Client: The target is a HEPN domain-containing protein from Bacillales.

Target sequence: MVMLRKSEEKYESALDDFSKGRYDSCVSNLYYSAFQATTAYMIQQGVLANKHRQVRSFVNKELAKTGLITRESAKLYNRLMDQRSDADYDVQLFEEDEAEGLLTGTKKLLDEIHRLID

Starting minibinder: MSYLEIYELIIKNGYDIPGLDMPDEESKEKAKEMKEKAKKAKTEEERMSLLLIAKAAENVKEYREADIEGRKFGREEGRKEAREARKKRNQ

Here is the predicted structure of the unmutated complex.
């Protein structure tokens, strides 16, 4: 599934960014990885969405509240999307421990989504 | 035909997917309209496309509410974690 492959490539890019100290880029790539994997599952389930807010709604309403993913993973998705928001960004950079936590949590979320797709 | 194939047809044919800010009365009318058009569809592909759009329109209000809740939650949790990480570093 092409969208899942794109999601995997984004996660690999985030790992590379992390190893090179590019923590803001790392977090951005983590968000897009989660967004693409979730969108792949949504389409597989016949849920139309192509906008960031629609995908977040699905995560919270259809995945977390029903127990298909952990609440911790849903919290992570919401944090990743909040970090993407224009309104909250200035020039502040993420630090290593913050990025590492998001990297680990995103891997868990991706594993949960992949199990739903299979 | 898979939902992915129908999704691609919806995008290719330029159908509008209802947005979360669509007024509730408009979204209800859109759902009804799409269901009625689906009954008159000439192909199964068109019928399924219209029914998926109708389903999206029916869900607008609940999805808008879930988006709002998720945004509040994500912002509060992110600020909390940043504060805790900084404390551990003894800033």
């Amino acid at each position: 599934m092409v969208m899942l492959r794109k999601s995997e490539e984004k996660y690999e890019s985030a790992l590379d960014d992390f190893s090179k100290g590019r923590y803001d880029s790392c977090v951005s790539n983590l968000y897009y990885s989660a967004f693409q994997a979730t969108t792949a599952y949504m389409i597989q389930q016949g849920v139309l969405a192509n906008k960031h807010r629609q995908v977040r709604s699905f995560v919270n309403k259809e995945l977390a509240k029903t127990g298909l993913i952990t609440r911790e993973s849903a919290k992570l998705y919401n944090r990743l999307m909040d970090q993407r928001s224009d309104a909250d960004y200035d020039v502040q950079l993420f630090e290593e421990d913050e990025a590492e936590g998001l990297l680990t949590g995103t891997k868990k979320l991706l594993d949960e989504i992949h199990r739903l797709i299979d | 035909m898979s939902y992915l194939e129908i999704y691609e047809l919806i995008i290719k044919n330029g159908y509008d997917i209802p947005g979360l800010d669509m007024p509730d009365e408009e979204s209800k009318e859109k759902a009804k309209e799409m269901k009625e058009k689906a009954k008159k569809a000439k192909t199964e592909e068109e019928r399924m496309s219209l029914l998926l759009i109708a389903k999206a329109a029916e869900n607008v209000k609940e999805y808008r509410e879930a988006d709002i809740e998720g945004r509040k939650f994500g912002r509060e949790e992110g600020r909390k974690e940043a504060r805790e990480a900084r404390k551990k570093r003894n800033q």

Consultant: Every structure and binding effect discussed here is inferred by computation, not observed in an experiment.

Client: Is there any binding penalty from E62->Q/Y63->H/E77->A in the binder?

Consultant: Yes, a penalty is predicted, and the mutant has no reliable docked position. All three sites are in the binder's third helix. Originally, E62 forms a salt bridge with target K61, and E77 rests against target K75. Y63 packs against target V47, S57, F58 and K61 and hydrogen-bonds to target S57 and E62. Lost charge pairing or a smaller ring could each be responsible.

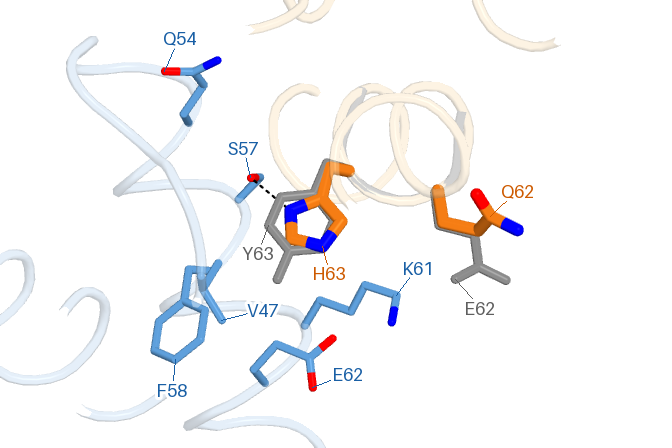
Y63->H and E62->Q near target V47, S57, F58, K61 and E62, with old side chains gray, new ones orange and target residues blue. Here and below, any dashes link polar atoms that lie close in one sampled model; a bond that most other predictions lack is treated as absent in the text.

Client: Does L20->A/Y63->G/F73->Y reduce how well the binder holds the target?

Consultant: Yes, the predicted hold is greatly reduced, leaving no trustworthy arrangement. Binder L20, in a loop, normally lies against target R53 and Q54, and binder F73 against target K75. Trimming L20 and removing Y63's side chain probably strips away packing, though the mutations' separate effects are unknown.

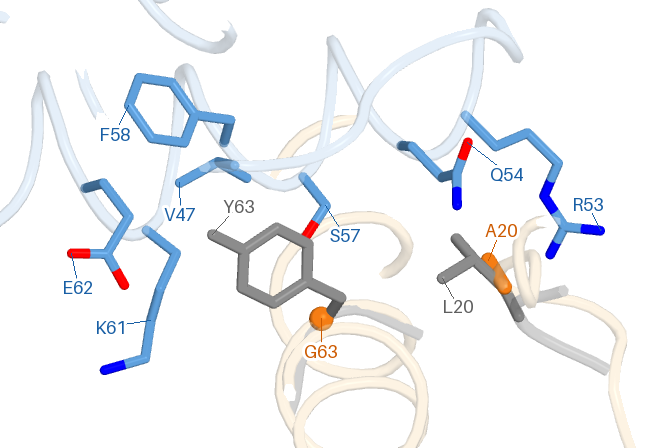
Y63->G and L20->A beside target V47, R53, Q54, S57, F58 and K61.

Client: If the parent sequence acquires R75->E, which way does binding move?

Consultant: Probably nowhere; the prediction stays flat. This third-helix arginine forms a salt bridge with target D82, whereas glutamate puts like charges together. That the reversal is tolerated suggests the pair contributes little. The parent sequence stays as it is.

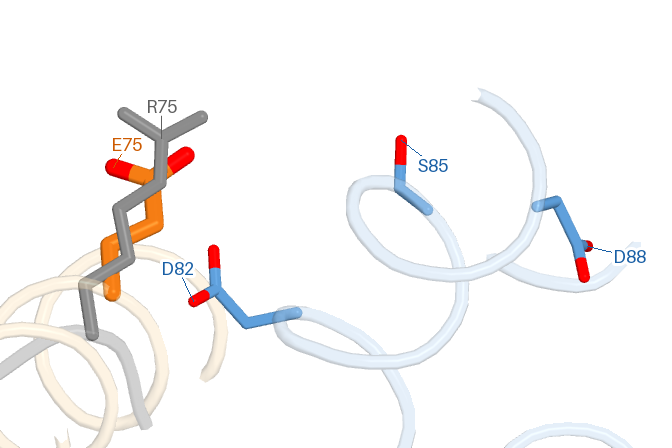
R75->E with target D82, S85 and D88.

Client: Is there a penalty for L20->P alone?

Consultant: Yes, weaker binding is predicted, and the placement becomes uncertain. Proline cannot reach as far as leucine toward target R53 and Q54, and it constrains the backbone. Either could unsettle the binder loop, where neighboring P18 and D21 also engage those target residues.

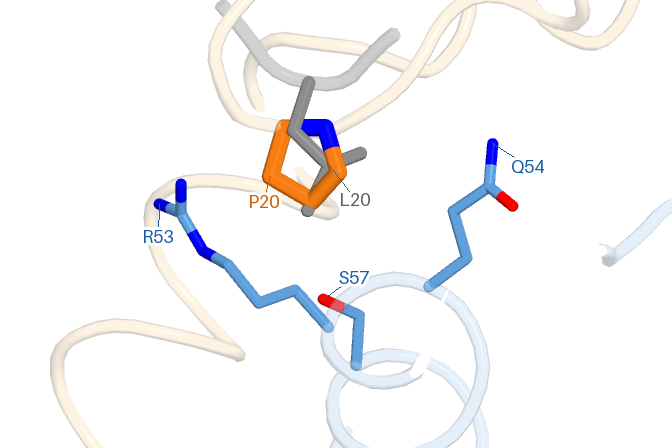
L20->P near target R53, Q54 and S57.

Client: Does D67->E/R86->V/R89->K loosen the hold?

Consultant: No, the modelled hold is about the same. Binder E67 keeps aspartate's salt bridges to target R53 and R56, though the backbone hydrogen bond to target S57 goes. Near the binder's C-terminus, V86 and K89 make no lasting contact, giving up R89's bridge to target D97. Binder A56 also leaves target L48. Preserving the negative charge at 67 may be what matters.

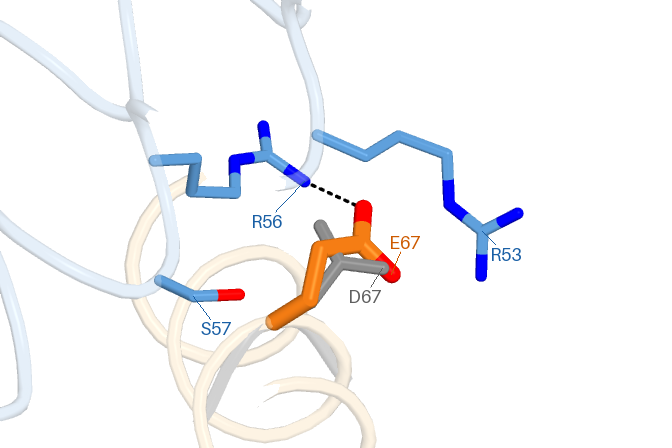
D67->E facing target R53, R56 and S57.

Client: Suppose the parent sequence takes only Y63->L. Where does binding go?

Consultant: Sharply downward, most likely, with no dependable binding geometry. Leucine is still hydrophobic, but lacks the flat ring that fits among target V47, F58 and K61, and the hydroxyl that can hydrogen-bond to target E62. Hydrophobicity alone appears insufficient here.

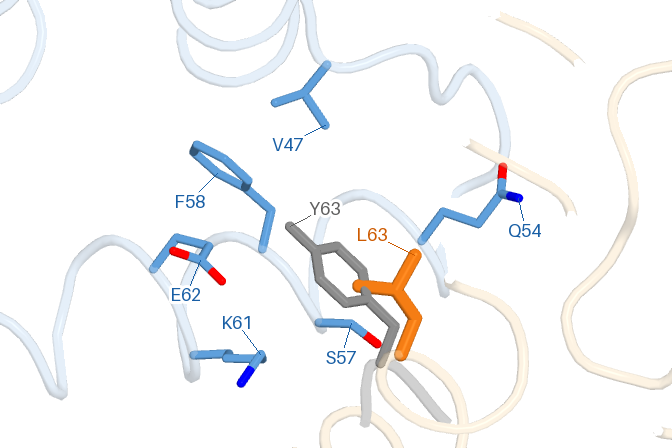
Y63->L among target V47, S57, F58, K61 and E62.

Client: Does A82->I/R89->E carry a binding cost?

Consultant: None is predicted, and no bonus either. Binder position 82 only grazes target E98 with either side chain. E89 gives up arginine's contacts with target E95 and D97, and binder R75 stops packing against target D82. This end of the helix seems to supply little grip.

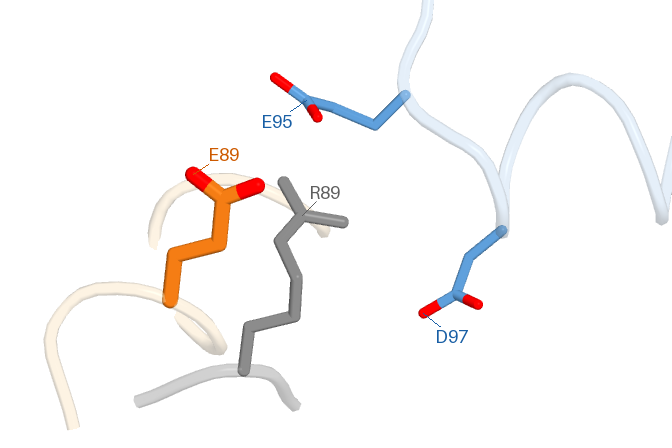
R89->E near target E95 and D97.

Client: Does R86->H weaken the binder's grip?

Consultant: No, the computed grip is essentially unaffected. Arginine merely brushes target Q92 and E98, and histidine has no persistent partner, so there seems little to lose. Binder A56 and R75 also lose their packing against target L48 and D82, respectively, at no evident cost.

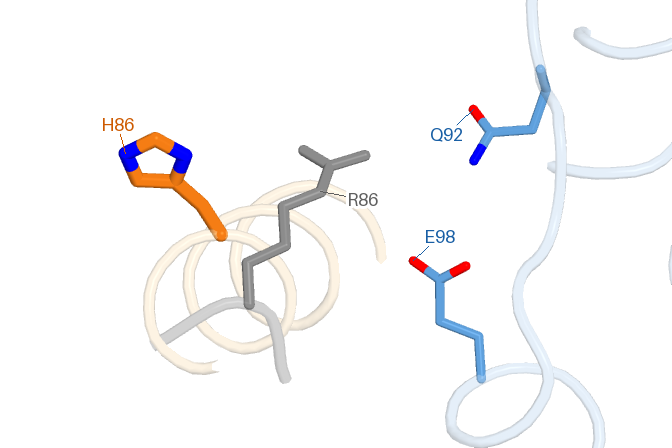
R86->H with target Q92 and E98.

Client: With Y7->R/L20->Y/A66->L, which direction would binding take?

Consultant: Steeply downward in the prediction, and no convincing complex emerges. Y7, in the binder's first helix, covers the hydrophobic target residues I43 and L48, a poor setting for a charge. Bulkier residues at binder 20 and 66 might also crowd target R53, Q54 and S57. The blame cannot be divided.

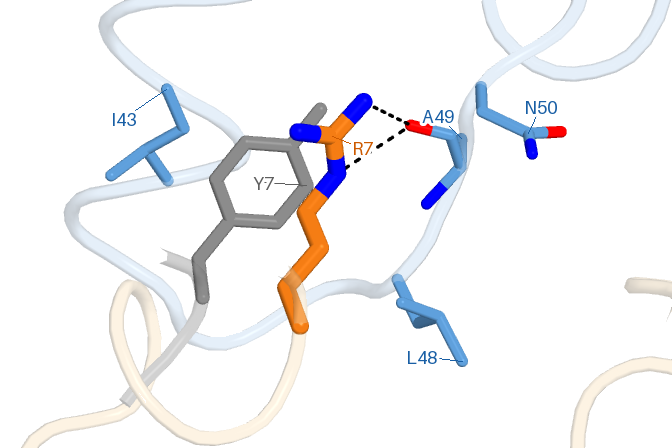
Y7->R beside target I43, L48, A49 and N50.

Client: Any penalty from D21->G/R89->I?

Consultant: Yes, a predicted penalty, with the docking left in doubt. Binder D21 loses the charge that pairs with target R53, and R89 the charge that pairs with target D97. Other mutants tolerate replacing R89, so I suspect the loop mutation, which also adds flexibility, but it is not tested alone.

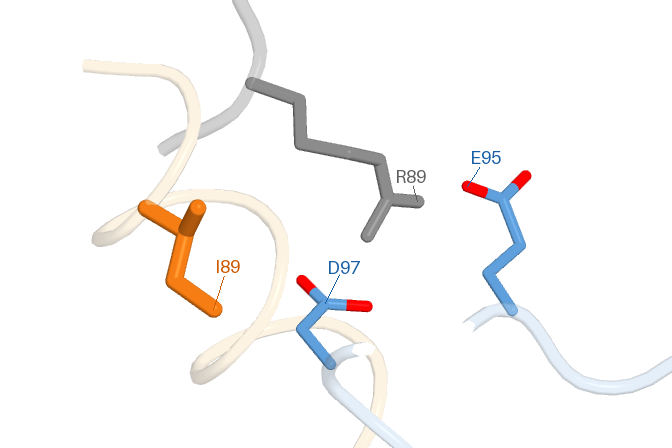
R89->I near target E95 and D97, with the mutant overlaid on the parent's pose.

Client: Is the hold reduced by P18->S/Y63->L/E81->G?

Consultant: Yes, the expected hold is much reduced, and the binder finds no clear seat. In the parent, P18's backbone hydrogen-bonds to target Q54, and E81 pairs with target R79. Y63->L is very damaging by itself, so this says little about the other mutations.

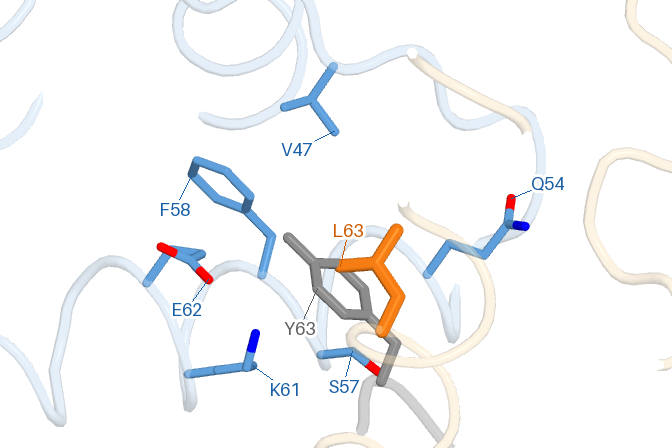
Y63->L with target V47, Q54, S57, F58, K61 and E62.

Client: If D67->W enters the parent sequence, how does binding shift?

Consultant: Downward, most likely, with no well-defined complex. Tryptophan puts a large neutral ring where aspartate pairs with target R53 and R56. Since the mutant carrying glutamate holds up, this site appears to want a negative charge, though bulk may also hurt.

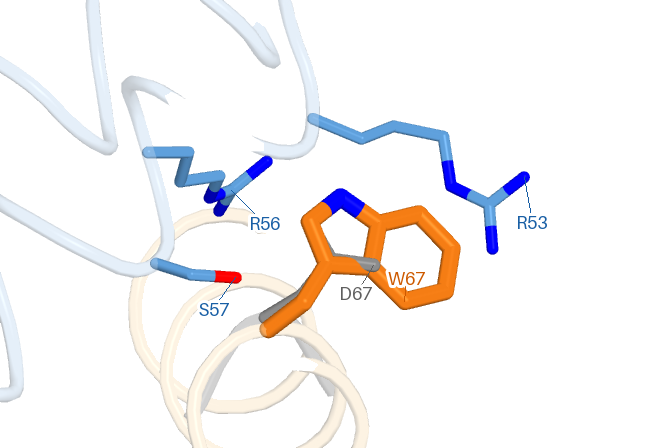
D67->W beside target R53, R56 and S57.

Client: Would R64->E/A66->N/F73->L cost any binding?

Consultant: Yes, a cost is predicted, and the mutant's placement is unresolved. In the parent, R64 only skims target R53 and S57, A66 sits against target S57, and F73 leans on target K75. Asparagine may fit poorly in alanine's small space, but these contacts do not single out a cause.

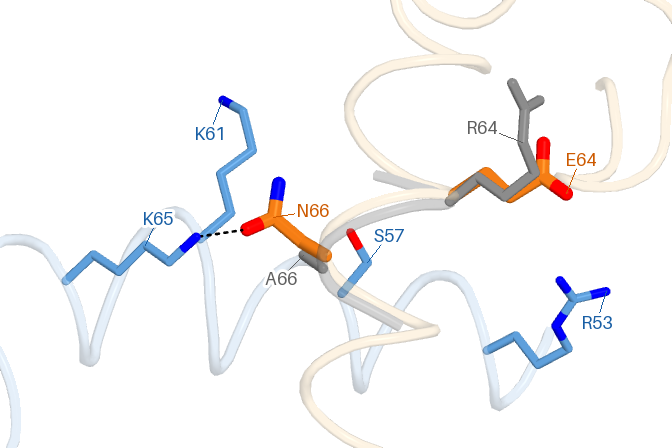
A66->N and R64->E near target R53, S57, K61 and K65.

Client: Does Y3->T lessen the hold on the target?

Consultant: Yes, the modelled hold is weaker. At the start of the binder's first helix, tyrosine spreads across target Q44, Q45 and G46. Threonine touches target I43 instead, and is probably too short to cover the same surface.

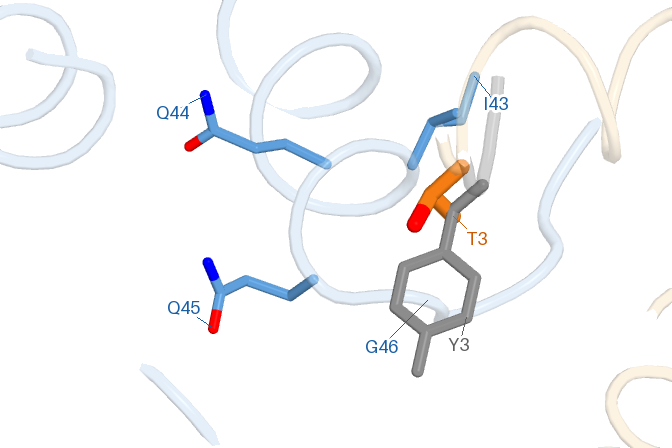
Y3->T with target I43, Q44, Q45 and G46.

Client: Where would binding head with G19->D/S27->A/I68->K?

Consultant: Upward, most likely, and this mutant becomes the parent sequence. Binder loop position 19 goes from grazing target Q54 to grazing target K51, whose charge could attract aspartate. Positions 27 and 68, in the second and third helices, have no stable target contact before or after, and binder A56 leaves target L48. The contacts do not clearly explain the gain.

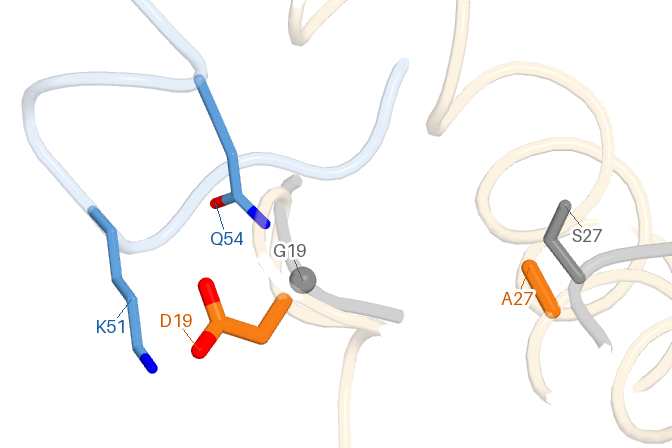
G19->D and S27->A, shown with target K51 and Q54.

Client: On this parent, is there a penalty from Y3->T?

Consultant: Yes, a large predicted penalty, and now no credible pose remains. Here binder Y3 lies over target Q45 and G46. Shortening it hurts in both backgrounds, suggesting that the ring helps secure the first helix.

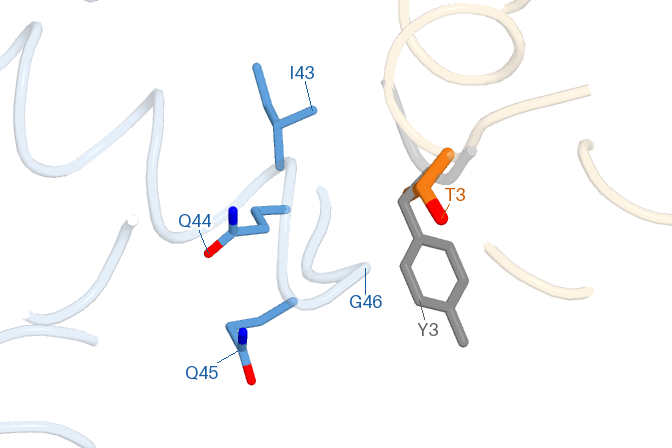
Y3->T near target I43, Q44, Q45 and G46.

Client: Does E81->Q/R86->W make the binder hold less well?

Consultant: No, the predicted hold becomes firmer, and both mutations are carried forward. Binder Q81 still packs against target R79, with a hydrogen bond replacing the salt bridge. W86, like the arginine before it, has no regular target partner. Binder L4 gains packing against target M1, and binder E77 against target R79. A subtle reseating may help, but neither mutation can be credited alone.

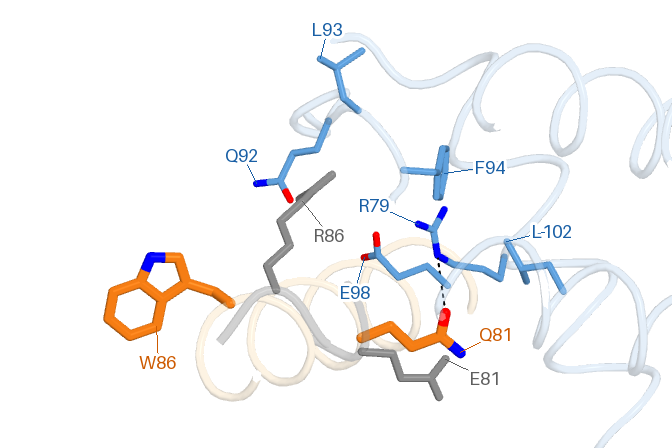
E81->Q and R86->W with target R79, Q92, L93, F94 and E98.

Client: Suppose the parent sequence gains Y7->I/Y63->H/D67->N. Which way does binding go?

Consultant: Far downward, by prediction, with no reliable fit to the target. Binder Y7 currently packs against target I43 and A49 and hydrogen-bonds to the latter's backbone, which isoleucine's side chain cannot do. Histidine shrinks the ring at 63, and asparagine removes the charge facing target R53 and R56. Any of these could contribute.

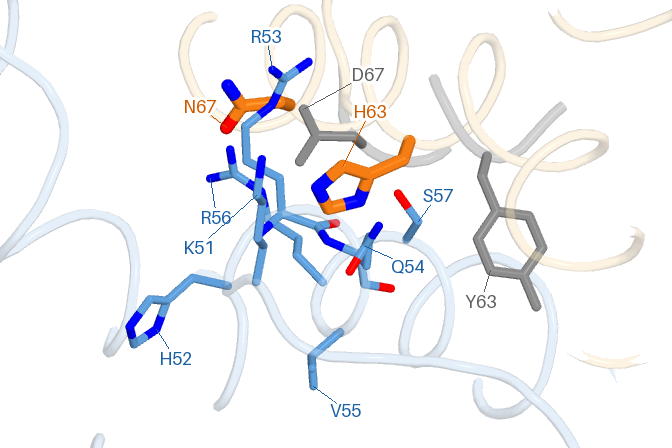
Y63->H and D67->N near target R53, Q54, R56 and S57, with the mutant overlaid on the parent's pose.

Client: Any binding penalty from F73->E?

Consultant: None; the prediction is a bonus, and the mutation is kept. In this parent, phenylalanine hardly reaches target N78. Glutamate forms a salt bridge with target R71, packs against target K75 and hydrogen-bonds to target N78, although binder D67 loses its backbone hydrogen bond to target S57. An acid seems better suited to this basic, polar patch.

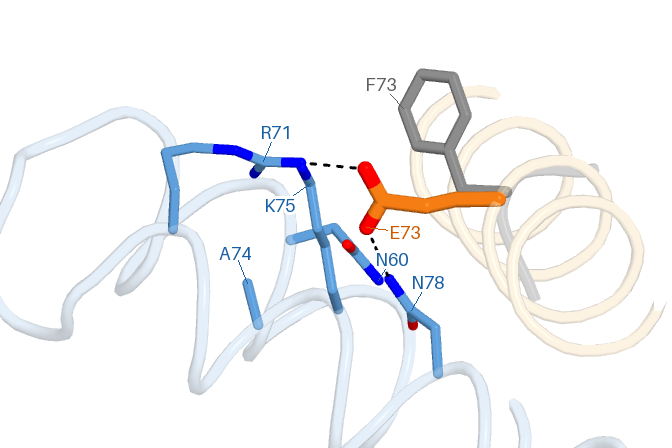
F73->E among target R71, A74, K75 and N78.

Client: Which design is best overall?

Consultant: The one combining G19->D/S27->A/I68->K/F73->E/E81->Q/R86->W. It is predicted to bind far better than the starting design, with a confidently modelled interface in which binder D19 now forms a salt bridge with target K51.

Final sequence: MSYLEIYELIIKNGYDIPDLDMPDEEAKEKAKEMKEKAKKAKTEEERMSLLLIAKAAENVKEYREADKEGRKEGREEGRKQAREAWKKRNQ

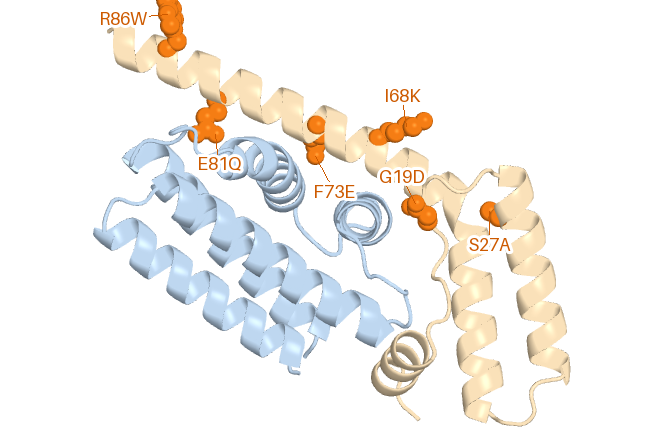
The whole final complex, with the target pale blue, the binder pale orange and side chains that differ from the start as orange spheres.

Client: What does this target want from a binder?

Consultant: The predictions favor aromatic packing alongside well-placed acids. Keep binder Y63 against target V47, S57, F58 and K61, Y3 over target Q45 and G46, and L20 against target R53 and Q54. Binder Y7 appears to suit target I43, L48 and A49, though it is only changed alongside other mutations.

Acids are favored at binder 67, facing target R53 and R56, and at 73, facing target R71. With less direct evidence, so are D19 and D21 near target K51 and R53, and a small residue at 66. Neutral glutamine at 81 can serve target R79, while binder 75, 82, 86 and 89 look tolerant of change.

The predictions argue against shrinking the tyrosines at 3 and 63, putting proline at 20, or replacing the acid at 67 with a bulky neutral ring.